Stepwise mutation of a nanobody against a bacterial DUF1653 protein

The target was a bacterial DUF1653 domain-containing protein, possibly a single domain of it, and the binder was a nanobody (VHH). All structures and binding outcomes described here were computed, and none was measured.

Target sequence: MTETEARALATHRHYKGGLYRVIGVARHSETEEAMIVYEHLWPHERGLWVRPAAMFNETLADGTPRFAPLDIPL

Starting nanobody: QVQLVESGGGLVQAGASLRLSCAASGSLSGIIILYMGWYRQAPGKQRELVAAIPGGGDSTNYADSVKGRFTISRDRAKNMVYLQMNSLKPEDTAVYYCNFQYVKDWRLIGSWGQGTQVTVSS

Residues are numbered sequentially along each chain, not by an antibody scheme. In the starting model, the target's C-terminal stretch, Pro69 to Leu74, lay across the nanobody's framework residues Tyr39, Leu49 and Trp112, along with Tyr35 of CDR1 and Gln101 and Leu108 of CDR3. Elsewhere, CDR1 met target Ile36, Ala53 and Asn57, CDR2 reached target Thr59, Gly63 and Pro69, and CDR3 touched a strand surface around target Val25, Arg27 and Ala34. Each step mutated the current lead, initially this design, and was judged against it.

1. The G56H form of the binder was predicted to grip the target less tightly. Gly56 in CDR2 had only grazed Asn57, on a target helix, and with histidine there the complex could not be modelled with confidence. An imidazole ring may be hard to accommodate where the loop passes the helix. The starting design remained the lead.

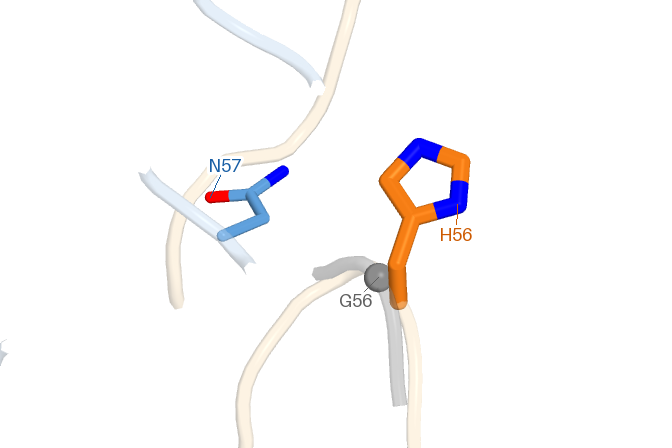
G56H laid onto the earlier design's pose near target Asn57, with the old side chain gray, the new one orange and target residues blue. Here and below, any dashes link polar atoms that lie close in one sampled model; the text follows the consensus of the predictions, so the two can differ.

2. With I33L+W106D, the binder was predicted to hold the target far less firmly. Ile33 in CDR1 had made a backbone hydrogen bond to target Asn57, while Trp106 in CDR3 had rested on target Arg27 and Ala34 and hydrogen-bonded to the backbone of Glu32. No reliable pose emerged. Trading a broad indole for a small acid near the target's glutamates is a plausible cause, but the mutations were not separated. Both were dropped.

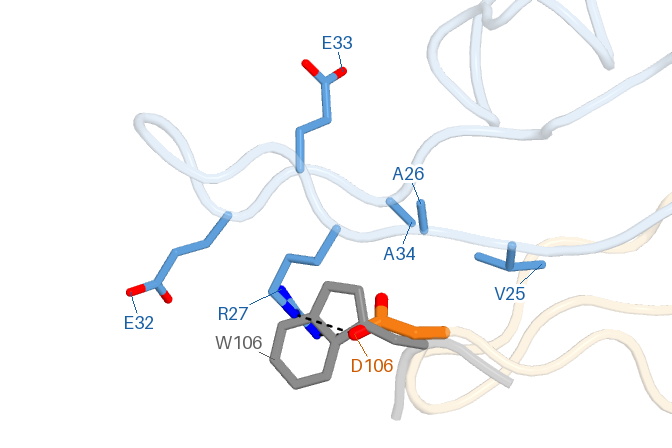
W106D beside target Val25 to Arg27 and Glu32 to Ala34.

3. The binder was altered by Q101N, and its predicted grip was greatly tightened. This CDR3 position lay against target Leu74 both before and after. The new contacts appeared in CDR2, where Pro54 and Ser59 now met target Pro65. Asparagine keeps the amide but is one methylene shorter, which may have let the target's tail and the whole binder settle together more comfortably. Q101N became the current lead.

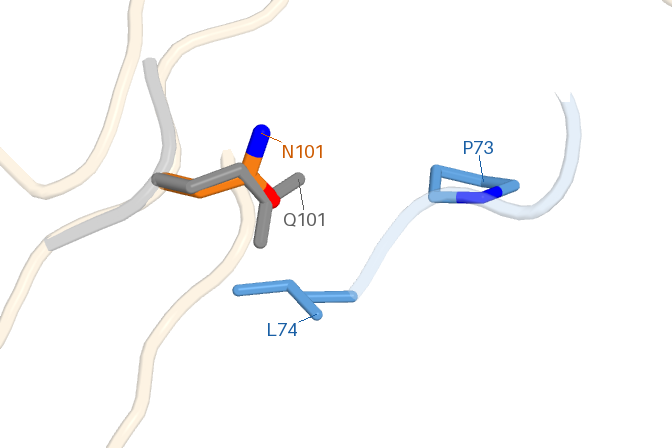
Q101N next to target Pro73 and Leu74.

4. When G56H was tried on this new background, the current lead was predicted to remain the better binder. Gly56 had lightly touched target Asn57 and Thr59, whereas histidine brushed only Asn57. Binder Leu34 gained a backbone hydrogen bond to Asn57, but Pro54 came away from target Pro65. The ring seemed to disturb the loop while adding little of its own, so glycine stayed.

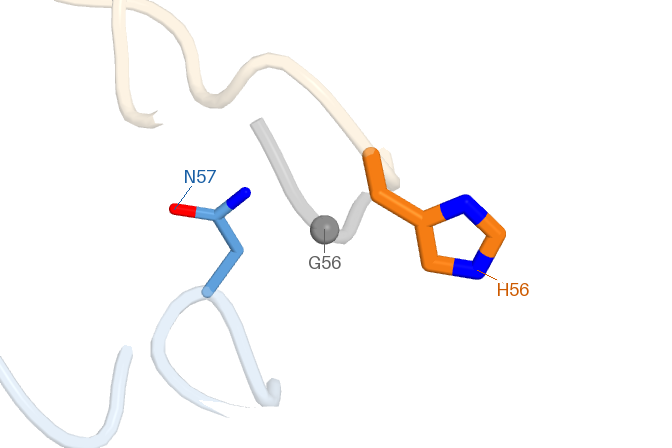
G56H beside target Asn57.

5. The A52V variant was predicted to bind much less strongly. Valine, like the alanine it replaced at the base of CDR2, sat against target Pro69, but the neighbouring framework suffered. Binder Tyr39 lost its hydrogen bond to the Leu70 backbone and its packing on Asp71, and binder Leu49 exchanged packing on Pro69 for Asp71. Branching close to the backbone may have nudged the target's tail out of place. The mutation was discarded.

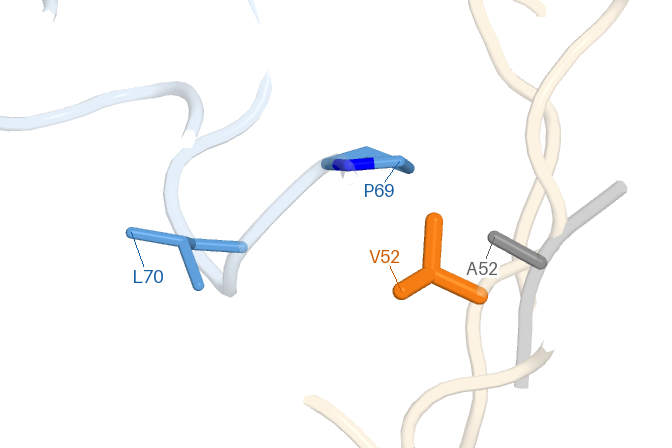
A52V next to target Pro69 and Leu70.

6. For the G57D variant, the prediction was this: it bound the target much worse. Gly57 in CDR2 had made only glancing contact with target Thr59, and the aspartate version could not be placed reliably. The loop may need glycine's backbone freedom, or the added charge may sit poorly near target Glu58. The lead was unchanged.

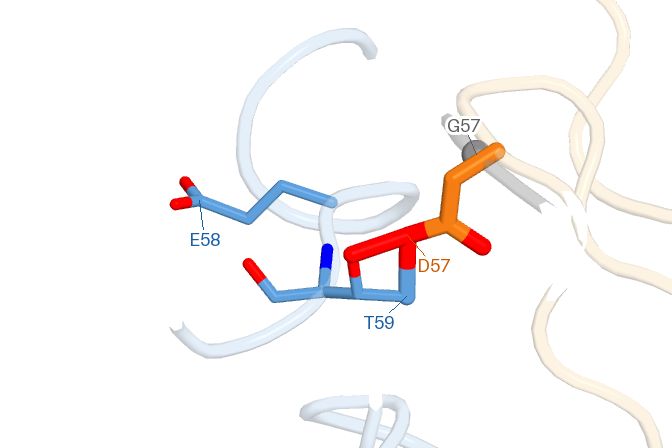
G57D near target Glu58 and Thr59.

7. The P54N form was predicted to grip the target far less tightly. Pro54 in CDR2 had leaned on target Pro65, whereas asparagine hydrogen-bonded to target Thr59. Binder Asp58 also bonded to Thr59, while binder Ser59 lost its bond to it. The new polar contacts apparently could not make up for proline's nonpolar surface and its stiffening of the loop. Proline was kept.

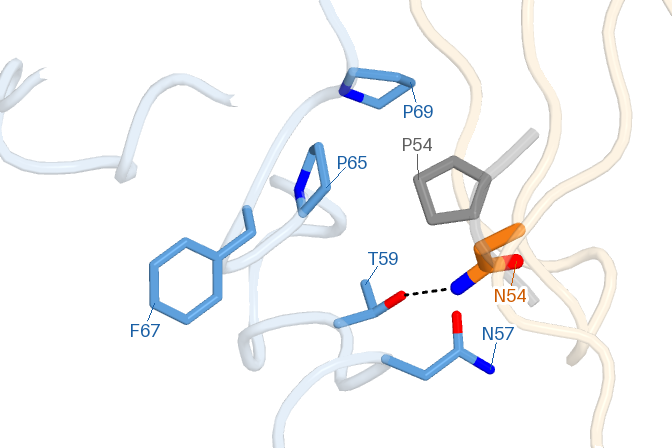
P54N among target Asn57, Thr59, Pro65, Phe67 and Pro69.

8. With S59R, the binder was expected to hold the target much less firmly. Ser59 in CDR2 had hydrogen-bonded to target Thr59 and nestled against Pro65, and arginine left the pose uncertain. A short hydroxyl suits such a close approach to a target loop, where a long, charged side chain probably lacked room. Serine stayed.

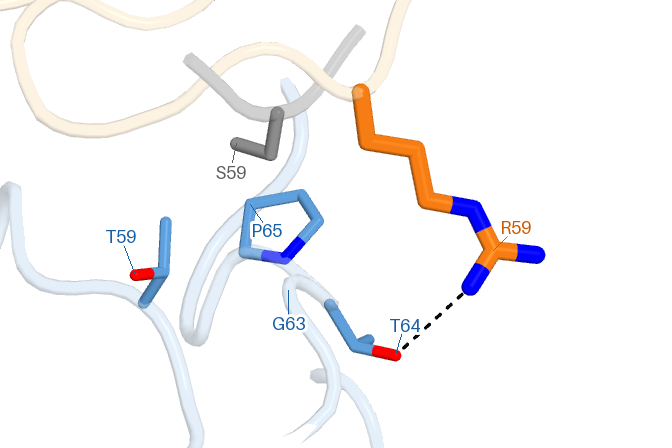
S59R by target Thr59, Gly63, Thr64 and Pro65.

9. The mutation N101I was introduced, and the predicted grip loosened sharply. Binder Asn101 had lain against target Leu74, but isoleucine gave no dependable model of the complex. A hydrophobic residue might seem a natural partner for leucine, yet this result and step 3 suggested that space mattered more, with a branched side chain crowding the site. Asparagine was retained.

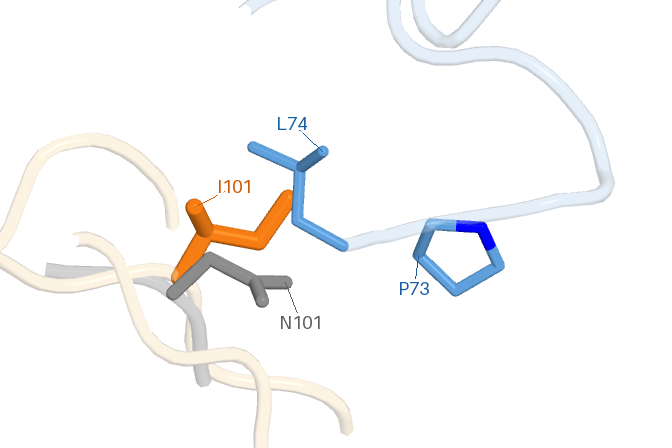
N101I next to target Pro73 and Leu74.

10. Set against I33Q, the current lead was predicted to be by far the better binder. Ile33 in CDR1 had bonded to target Asn57 through its backbone, which glutamine could also offer, so the contacts do not explain why the pose became unreliable. Isoleucine may help shape CDR1, and it was kept. The result also cautioned against blaming step 2 on W106D alone.

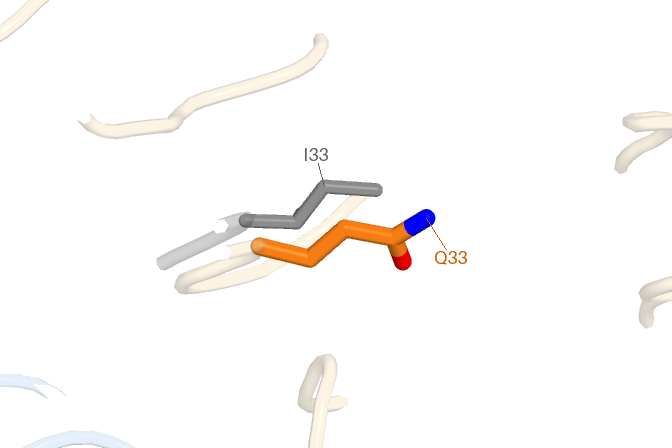
I33Q, with no target residue close enough to be drawn.

11. The G55Y variant was computed to bind far less strongly. Gly55 had just skimmed target Asn57, and tyrosine yielded no trustworthy arrangement of the two proteins. As with the adjacent CDR2 glycines, light contact did not appear to mean spare room, perhaps because the turn depends on glycine. The lead stood.

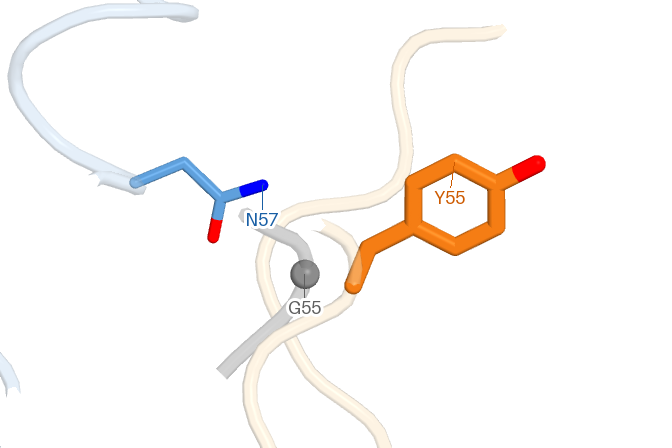
G55Y near target Asn57.

12. The forecast for the Y35N variant was that it bound the target much worse. Tyr35 in CDR1 had spread its ring across target His12, Pro69 and Leu74, and with asparagine the binder found no convincing position. A small amide probably could not replace the aromatic surface that bridged these residues. Tyrosine remained.

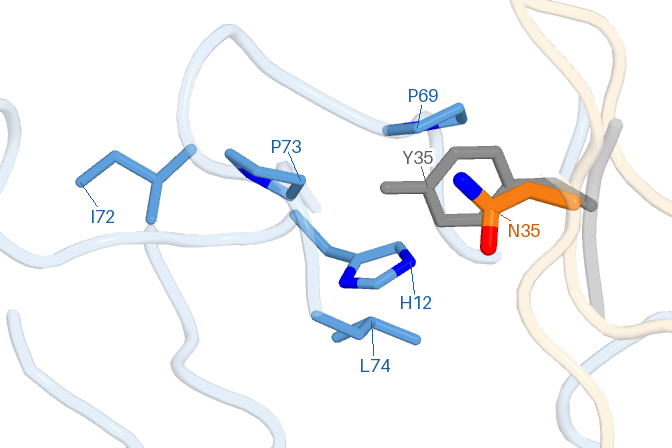
Y35N among target His12, Pro69, Ile72, Pro73 and Leu74.

13. The Y35R+P54R form was predicted to grip the target far less tightly. It removed both the tyrosine lying on target His12, Pro69 and Leu74 and the proline lying on target Pro65, and no confident complex resulted. Flexible, charged arginines seem poor substitutes for rings on these largely nonpolar patches, though either mutation could have been responsible. Neither was carried forward.

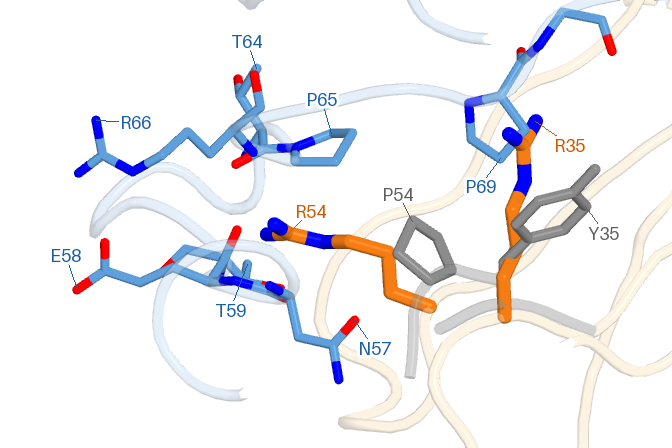
Y35R+P54R laid onto the earlier design's pose, near target Asn57 to Thr59, Thr64 to Arg66, Pro69 and Leu70.

14. With L108I, the binder was predicted to hold the target more firmly. Leu108 in CDR3 had touched target Leu74, and isoleucine kept that contact while reaching Gly24 and Val25 on a target strand. Binder Leu34 also met Leu74, although Trp106 lost packing against target Glu32. The same hydrophobic bulk in a different shape seemed to fit better between strand and tail. The current lead now carried Q101N+L108I.

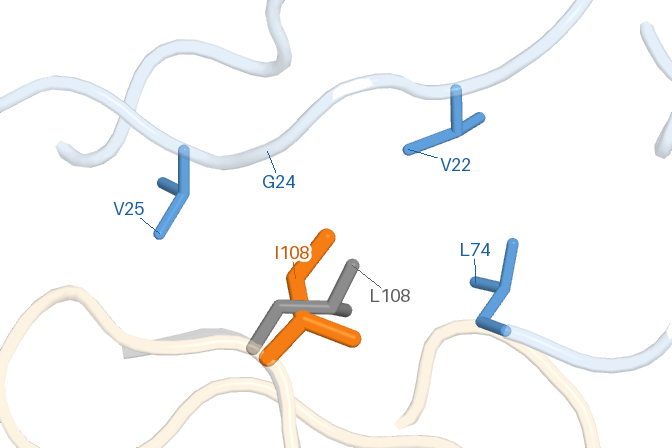
L108I among target Val22, Gly24, Val25 and Leu74.

15. The binder was altered by A52Y, and its modelled grip was greatly loosened. Tyrosine extended the alanine's contact with target Pro69 to Pro65 and Ala68. Binder Pro54 gained packing on target Thr59, Gly56 a backbone hydrogen bond with Asn57, and Ser59 a bond to the Gly63 backbone. However, binder Leu34 parted from target Leu74, Tyr35 from His12 and Leu49 from Leu70. The contacts alone did not explain so large a drop, though a poorly accommodated hydroxyl or a shifted tail might. The mutation was not kept.

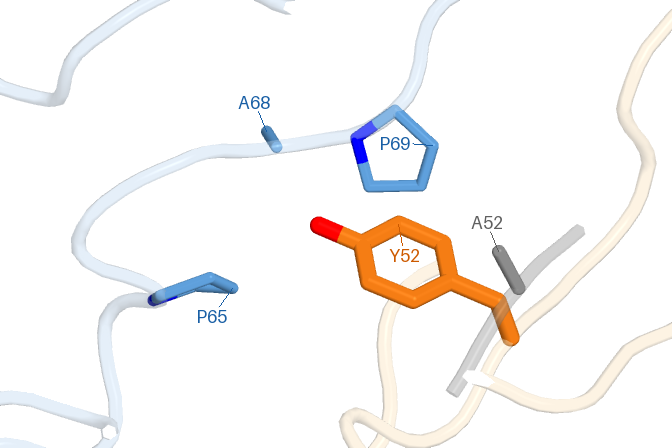
A52Y against target Pro65, Ala68 and Pro69.

16. With A52F+N101A in place, the current lead was predicted to be outperformed as a binder. Phenylalanine covered target Pro65, Ala68 and Pro69, as tyrosine had, and Ala101 still touched target Leu74. Binder Tyr35 gained a hydrogen bond to the Leu74 backbone, Gly56 formed a backbone bond with target Asn57, and Pro54 moved from target Pro65 to Thr59. Binder Leu34 lost Leu74, and Tyr35 lost His12. The contrast with step 15 could reflect the missing hydroxyl, extra room at position 101, or both, so neither mutation earned the credit alone. Both were kept.

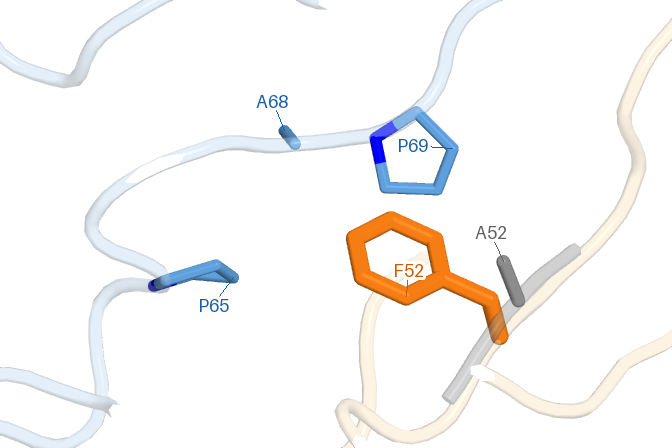
A52F against target Pro65, Ala68 and Pro69.

The best design overall carried A52F+Q101A+L108I relative to the start. It was predicted to bind far better than the starting nanobody, with a confidently modelled interface.

Final nanobody: QVQLVESGGGLVQAGASLRLSCAASGSLSGIIILYMGWYRQAPGKQRELVAFIPGGGDSTNYADSVKGRFTISRDRAKNMVYLQMNSLKPEDTAVYYCNFAYVKDWRIIGSWGQGTQVTVSS

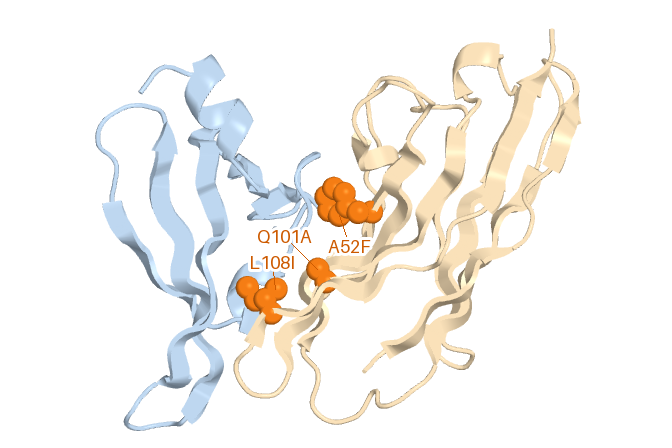
The whole final complex, with the target pale blue, the binder pale orange and side chains that differ from the start shown as orange spheres.

The predictions favored a binder that cradles the target's tail, from Pro69 to Leu74. That meant an aromatic Tyr35, a compact residue at 101 (asparagine, or alanine alongside Phe52), and Ile108 linking target Leu74 to Gly24 and Val25. Framework Tyr39, Arg47, Leu49 and Trp112 lined the same stretch, though they were never varied. Phe52 over target Pro65, Ala68 and Pro69 was supported only together with Ala101. Trp106 covered the strand surface around target Arg27, but was never tested alone.

The predictions also favored leaving Ile33, Pro54, the glycines at 55 to 57 and Ser59 in place on the side facing target Asn57 to Pro65. They argued against bulk or charge in that CDR2 turn, polar replacements for the rings at 35 and 54, isoleucine at 101, and valine or tyrosine at 52 on the backgrounds tried. Against this target, close nonpolar fit appeared to count for more than added size or extra hydrogen bonds.